# Reading a nanobody interface on an AcrR family regulator

The surface this nanobody covers is built from helices and their adjoining loops, where leucines and a tyrosine lie among charged side chains. It belongs to an AcrR family transcriptional regulator from Rhizomicrobium. All structures and rankings here are computed predictions, and none reflects a measured affinity.

Target sequence: MPRTLSQEDIAEFREQACAAASRLFAERGTDGVTMRALAEVMGISPMKPYHYFRDKEEILATSVMRAFNRFVSAVEEAEKEPGSALERAYAKRRAYVAFALAEPDSYRIMFEMPYPDLNKYPELAEAVERCRWTMRRSMDALIAEGLVEGNPSTLGYVFWCSLHGPVSLYLAGKLDSEAQLETLLDLGIKGLLAGLAPAQA

Starting nanobody: QVQLVESGGGLVQAGGSLRLSCAASGITVSSYPMAWYRQDPGKQRALVARIMPSGSIVYDDSVKGRFTISRDNAKNTVHLQMNSLKPEDTAVYYCNALDLQEVKEYWGQGTQVTVSS

Here is the predicted structure of the unmutated complex.
Amino acid sequence: MPRTLSQEDIAEFREQACAAASRLFAERGTDGVTMRALAEVMGISPMKPYHYFRDKEEILATSVMRAFNRFVSAVEEAEKEPGSALERAYAKRRAYVAFALAEPDSYRIMFEMPYPDLNKYPELAEAVERCRWTMRRSMDALIAEGLVEGNPSTLGYVFWCSLHGPVSLYLAGKLDSEAQLETLLDLGIKGLLAGLAPAQA
Amino acid sequence: QVQLVESGGGLVQAGGSLRLSCAASGITVSSYPMAWYRQDPGKQRALVARIMPSGSIVYDDSVKGRFTISRDNAKNTVHLQMNSLKPEDTAVYYCNALDLQEVKEYWGQGTQVTVSS
């Protein structure tokens, strides 16, 4: 008799597959990954992944969604920092950097590769939106406390660029040290706070 | 070394007034963003008012028209004039200074404001 897959069996395989796939997608890009290559890395039958996923696009979408959920959970935990909006923003930056250094392959598939069509993957779309909302909350809080002025969505992107640039350079081996990474992050936020402060009356 | 020392808190009846003062040393109040925050038990600190070196001022919506932040450069102090006080204004109030060059905040130890019905 064919064995019925339990929800635990499905979840465990999907987790293992997403972990292996994240490395392959980050190393090879979307075009460089096949379901057969994934099965080979996992040490399983070439047909086994098809019992759980339709194709590599679904695996990529699931891997990116899971990475965003781990990232956002870490950032939301950091957001519990008692104190001012600026103190919370620094706690969230520490979580951002810690995630990127701990999970560089996840970071690359989240921020350095195109997403699968979000209309096809509503759980991925939801994870991406949850992430964008964490950035929006930071900007709304800084504006409310009179530290910056501007469109909150645009400000969120500007501050994200100030994190992503140095972090992506560091992960690519283009910086000399983690100390240099921290210097670039510090000078970036300092310059943005000075330049985006509310206009004089 | 930067120090901020709050004073002027206490017990007051609803509708009354208090004036909080923050004496600063180690910084010049005219050169730093200066603020008053409040904190309720178990909650994050919330901005009440901020005055920028430029003179720009931000108030929390709940205190607009009732509270006024100001600075006295000669005495190196920042004040919060609190008028038309309500029981919901009861909290610990903190003076805050922001060093934009180092992106570092300094806090006082806080002063209790209690507004009775």

Numbering runs sequentially along each chain, not by an antibody scheme. At the start, the nanobody's framework meets target Ser84, Glu87 and Glu145, its CDR2 loop reaches Glu145 and Gln200, and CDR3 lies against Leu86, Tyr90 and Lys190. Each design alters the current lead, initially this starting sequence, and is compared with it.

## Design 1: R50G, S56A and L100R

Problem: What happens with R50G and S56A in CDR2, plus L100R in CDR3?

Solution: The design ranks worse and has no reliable placement on the target. Binder Arg50 had formed a salt bridge and a backbone hydrogen bond with target Glu145, while the other two residues only grazed the surface. Losing the arginine is a plausible cause, though not isolated here.

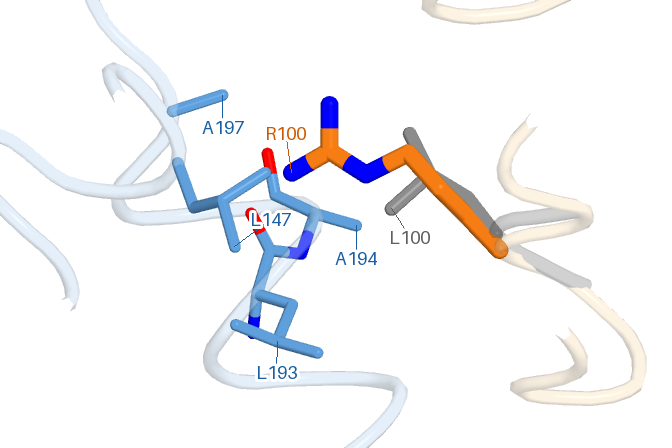
L100R overlaid on the earlier pose near target Leu193 and Ala194, with the old side chain gray, the new one orange and target residues blue. Each close-up shows one of several predicted models, with close polar atoms joined by dashes; the text counts only contacts that most of the models share.

## Design 2: S56G

Problem: What does S56G do alone?

Solution: The ranking is about the same, so the lead stays. Binder Ser56 only brushed target Ala199, Gln200 and Ala201, and its side chain seems dispensable. Glycine makes no lasting contact, and binder Ser54 slips off Gln200.

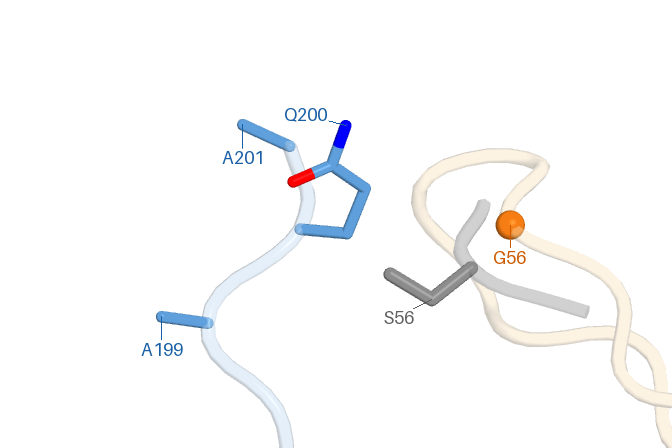
S56G beside target Ala199, Gln200 and Ala201.

## Design 3: S56G and L100D

Problem: How does S56G fare alongside L100D?

Solution: The pair ranks better and becomes the current lead. Neither new residue holds a target contact, but binder Val103 gains a backbone hydrogen bond to target Tyr90. Since S56G alone was neutral, Asp100 probably helps in this setting, perhaps by shifting CDR3.

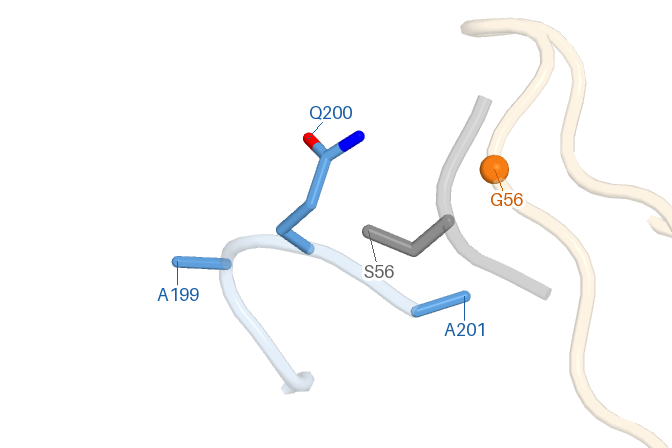
S56G near target Ala199, Gln200 and Ala201.

## Design 4: V58H and Q101K

Problem: What follows from V58H in CDR2 and Q101K in CDR3?

Solution: This design ranks far worse, with no dependable pose. Binder Val58 had only skimmed target Gly146, as Gln101 had Lys190. Such light contacts cannot tell us which substitution is responsible.

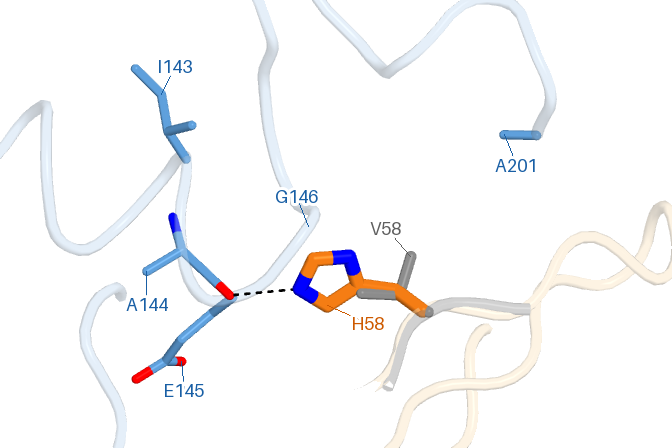
V58H near target Ala144, Glu145 and Gly146.

## Design 5: V58H

Problem: And V58H by itself?

Solution: It also ranks far worse, so histidine alone is enough to unsettle the predicted complex. Its larger, polar ring may not fit where valine sits beside the target's Gly146 loop.

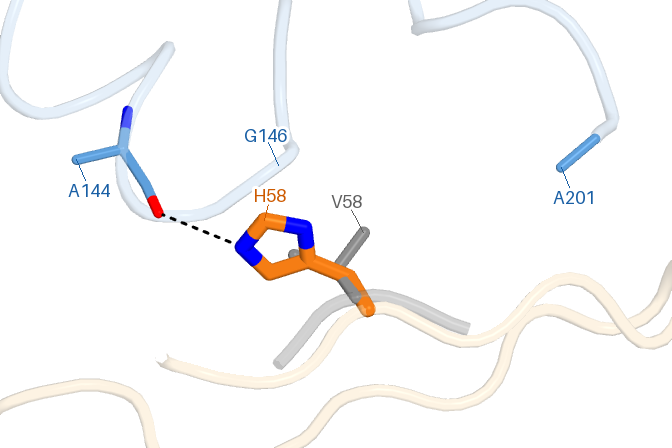
V58H beside target Ala144, Gly146 and Ala201.

## Design 6: M52Y and V103I

Problem: How do M52Y in CDR2 and V103I in CDR3 work together?

Solution: Together they rank worse. Binder Met52 had no lasting contact, whereas tyrosine hydrogen-bonds to the backbone of target Gly146 and rests against Gln200. Ile103 keeps valine's target neighbors, Leu86, Tyr90, Lys190 and Leu193, but loses the hydrogen bond to Tyr90. Binder Glu102 also loses its salt bridge to Lys190, so the extra bulk may be displacing CDR3.

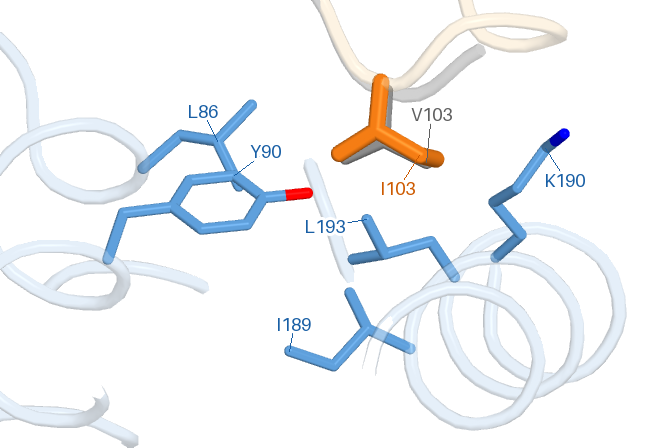
V103I among target Leu86, Tyr90, Lys190 and Leu193.

## Design 7: M52Y and D100L

Problem: What if M52Y is paired with D100L?

Solution: This pairing ranks better and takes the lead. Binder Tyr52 bonds to the backbone of target Gly146 and lies against Gln200 and Ala201. The restored Leu100 just reaches target Leu193, and Val103's hydrogen bond to Tyr90 disappears. Tyrosine's new contacts are the likelier source of the gain, although both positions changed.

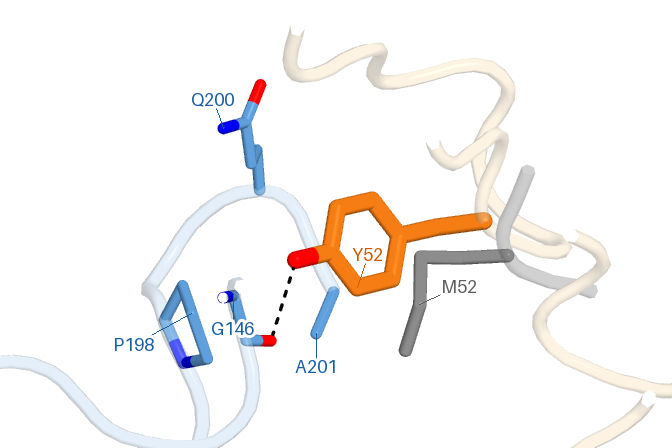
M52Y beside target Gly146, Gln200 and Ala201.

## Design 8: Q101K

Problem: What is the effect of Q101K on its own?

Solution: Lysine ranks better and is carried forward. Like glutamine, it has only a glancing contact with target Lys190, so the contacts do not explain the gain. Its earlier pairing with V58H had been a poor guide to its value.

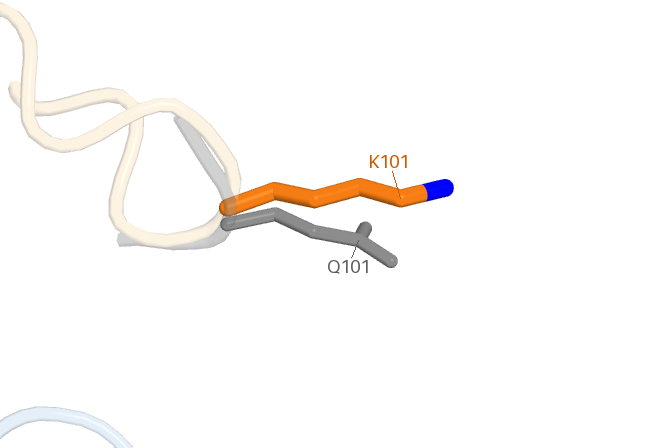
Q101K, with no target residue close enough to be drawn.

## Design 9: Y52T

Problem: What does Y52T do in CDR2?

Solution: The result ranks far worse. Threonine loses all of tyrosine's contacts with target Gly146, Gln200 and Ala201. Both residues carry a hydroxyl, but it apparently takes the long aromatic side chain to span this gap.

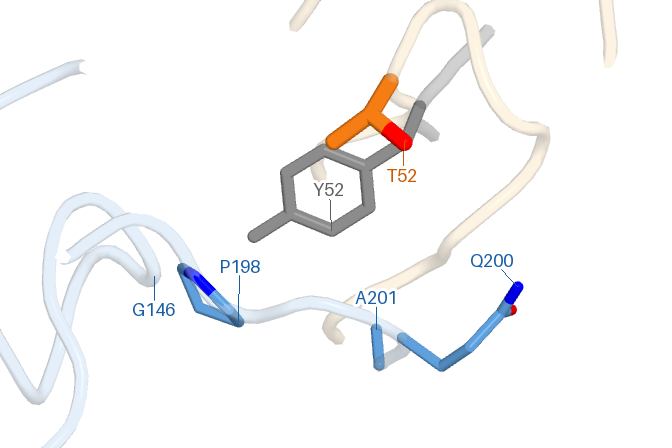
Y52T near target Gly146, Gln200 and Ala201.

## Design 10: E102S and V103M

Problem: How does CDR3 respond to E102S and V103M?

Solution: The design ranks far worse, and no convincing pose emerges. Serine cannot replace binder Glu102's salt bridge to target Lys190, and methionine may be too long for Val103's place among Leu86, Tyr90 and Leu193. Either change could be responsible.

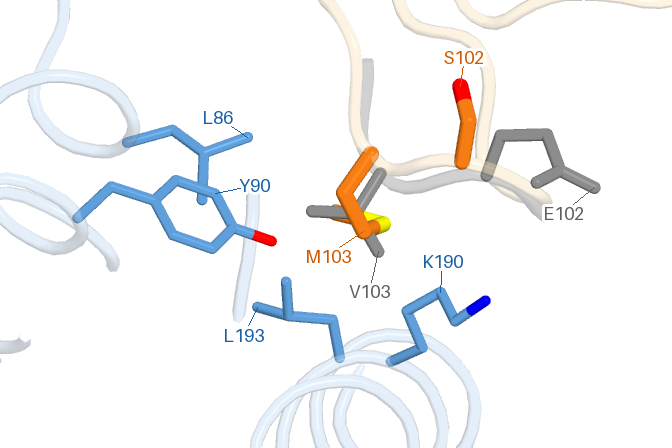
E102S and V103M near target Leu86, Tyr90, Lys190 and Leu193.

## Design 11: S31G and E105I

Problem: What comes of S31G in CDR1 with E105I in CDR3?

Solution: The combination ranks worse. Binder position 31 has no steady contact either way. Ile105 lies against target Leu86 and Glu87, removing a like-charge clash with Glu87 but giving up glutamate's hydrogen bond to Ser84. CDR3 gains contacts elsewhere, while framework Gln39 and Gln44 lose theirs around target Glu81 and Pro82. These trades leave the cause unclear.

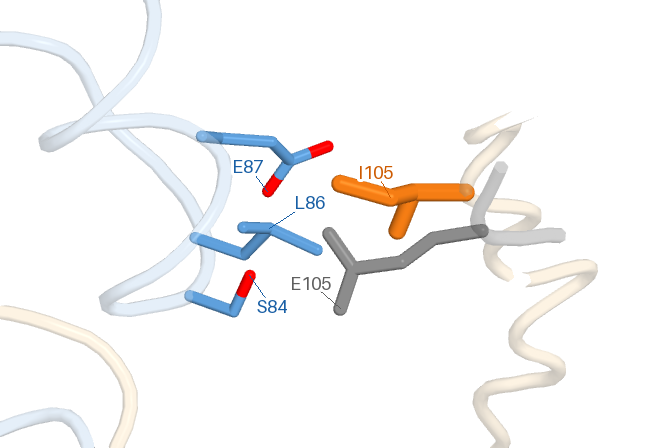
E105I beside target Ser84, Leu86 and Glu87.

## Design 12: P33Y, I57L and E105I

Problem: How does E105I fare with P33Y in CDR1 and I57L in CDR2?

Solution: The trio ranks better, and all three enter the current lead. Binder Tyr33 reaches target Leu147, which proline did not, while Leu57 grazes Gln200 as isoleucine did. Ile105 makes the same trade as before, with the same framework losses. Binder Leu98 now meets target Leu86, and Trp107 hydrogen-bonds to Glu87. Added hydrophobic contact may explain the gain, but no single substitution can claim it.

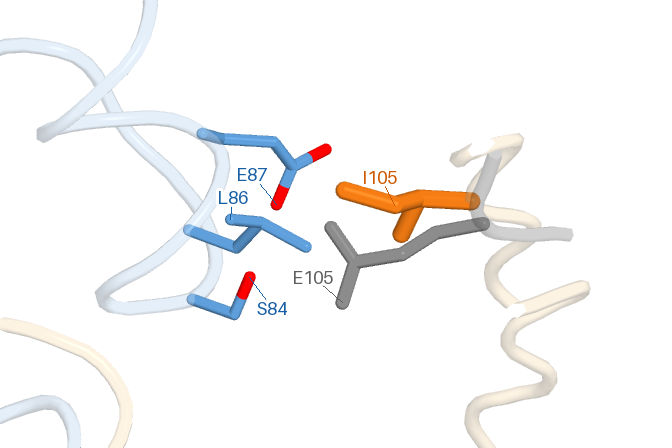
E105I near target Ser84, Leu86 and Glu87.

## Design 13: R50S

Problem: What happens with R50S in CDR2?

Solution: Serine ranks far worse, leaving the nanobody without a settled position. In the lead, binder Arg50 hydrogen-bonds to the backbone of target Glu145. Serine is probably too short to do so, which also fits the earlier result with glycine.

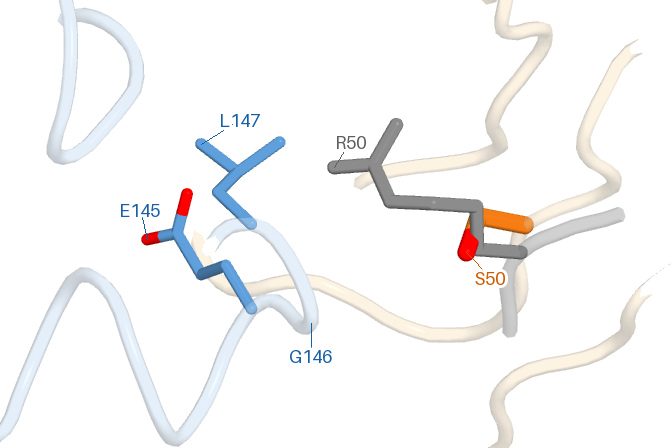
R50S beside target Glu145, Gly146 and Leu147.

## Design 14: S54Y

Problem: What does S54Y change in CDR2?

Solution: It ranks far worse. Binder Ser54's hydrogen bond to the backbone of target Gln200 gives way to simple contact with that residue. Binder Tyr33 loses target Leu147, and Tyr52 moves from Ala201 to Pro198, suggesting that the bulky ring disturbs its neighbors.

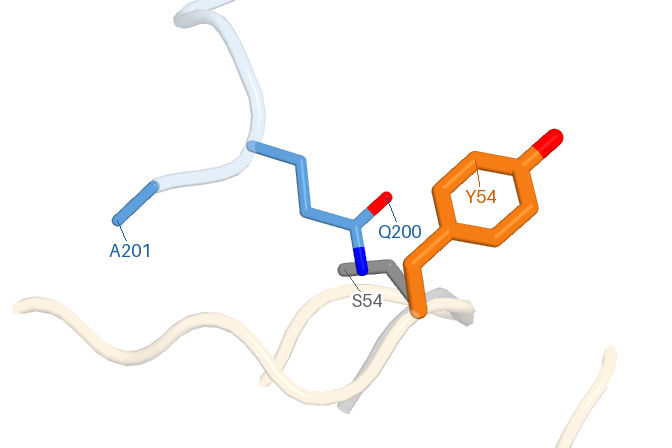
S54Y beside target Gln200 and Ala201.

## Design 15: Y52T and S54F

Problem: What if Y52T and S54F move the aromatic ring along CDR2?

Solution: This arrangement ranks worse. Both new residues only brush target Gln200, and the backbone hydrogen bonds to Gly146 and Gln200 vanish. Binder Tyr33 also loses Leu147, and Val103 loses Leu193. The contacts do not explain why the drop is smaller than with Y52T alone.

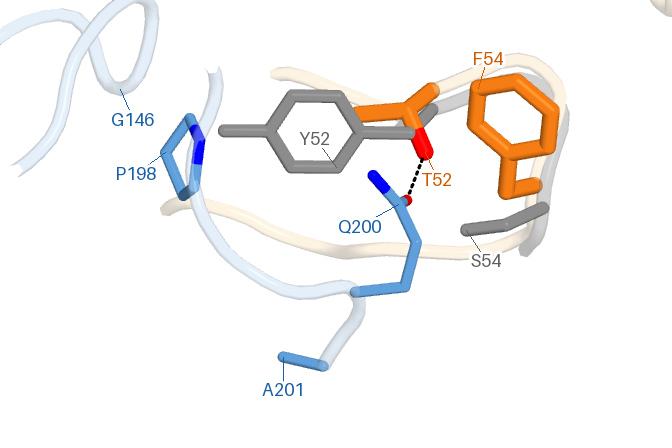
Y52T and S54F near target Gly146, Gln200 and Ala201.

## What this target wants

Design 12 is the best overall, ranking far better than the start with a confidently predicted interface. It carries P33Y, M52Y, S56G, I57L, Q101K and E105I.

Final nanobody: QVQLVESGGGLVQAGGSLRLSCAASGITVSSYYMAWYRQDPGKQRALVARIYPSGGLVYDDSVKGRFTISRDNAKNTVHLQMNSLKPEDTAVYYCNALDLKEVKIYWGQGTQVTVSS

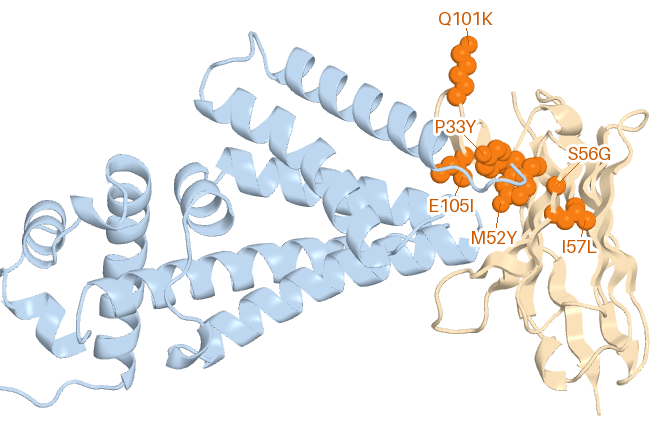
The final complex, with the target pale blue, the binder pale orange and side chains that differ from the start as orange spheres.

Around target Glu145, Gly146 and Gln200, the predictions favor side chains sized to reach the backbone: long Arg50, aromatic Tyr52 and small Ser54. Binder Tyr33 covers nearby Leu147, though it was never tested alone.

At the target's Leu86, Tyr90 and Leu193 patch, they favor compact Val103, with Leu98 and Ile105 against Leu86 and acidic Glu102 paired with Lys190. Lysine is preferred to glutamine at binder position 101, for unclear reasons. Framework Tyr37, Gln44 and Trp107 add hydrogen bonds to target Glu145, Glu79 and Glu87, respectively.

The predictions argue against short side chains at binder positions 50 and 52, aromatic rings at 54 and histidine at 58. Enlarging Val103 or removing Glu102's charge also looks unfavorable, although those substitutions were only tried in combinations.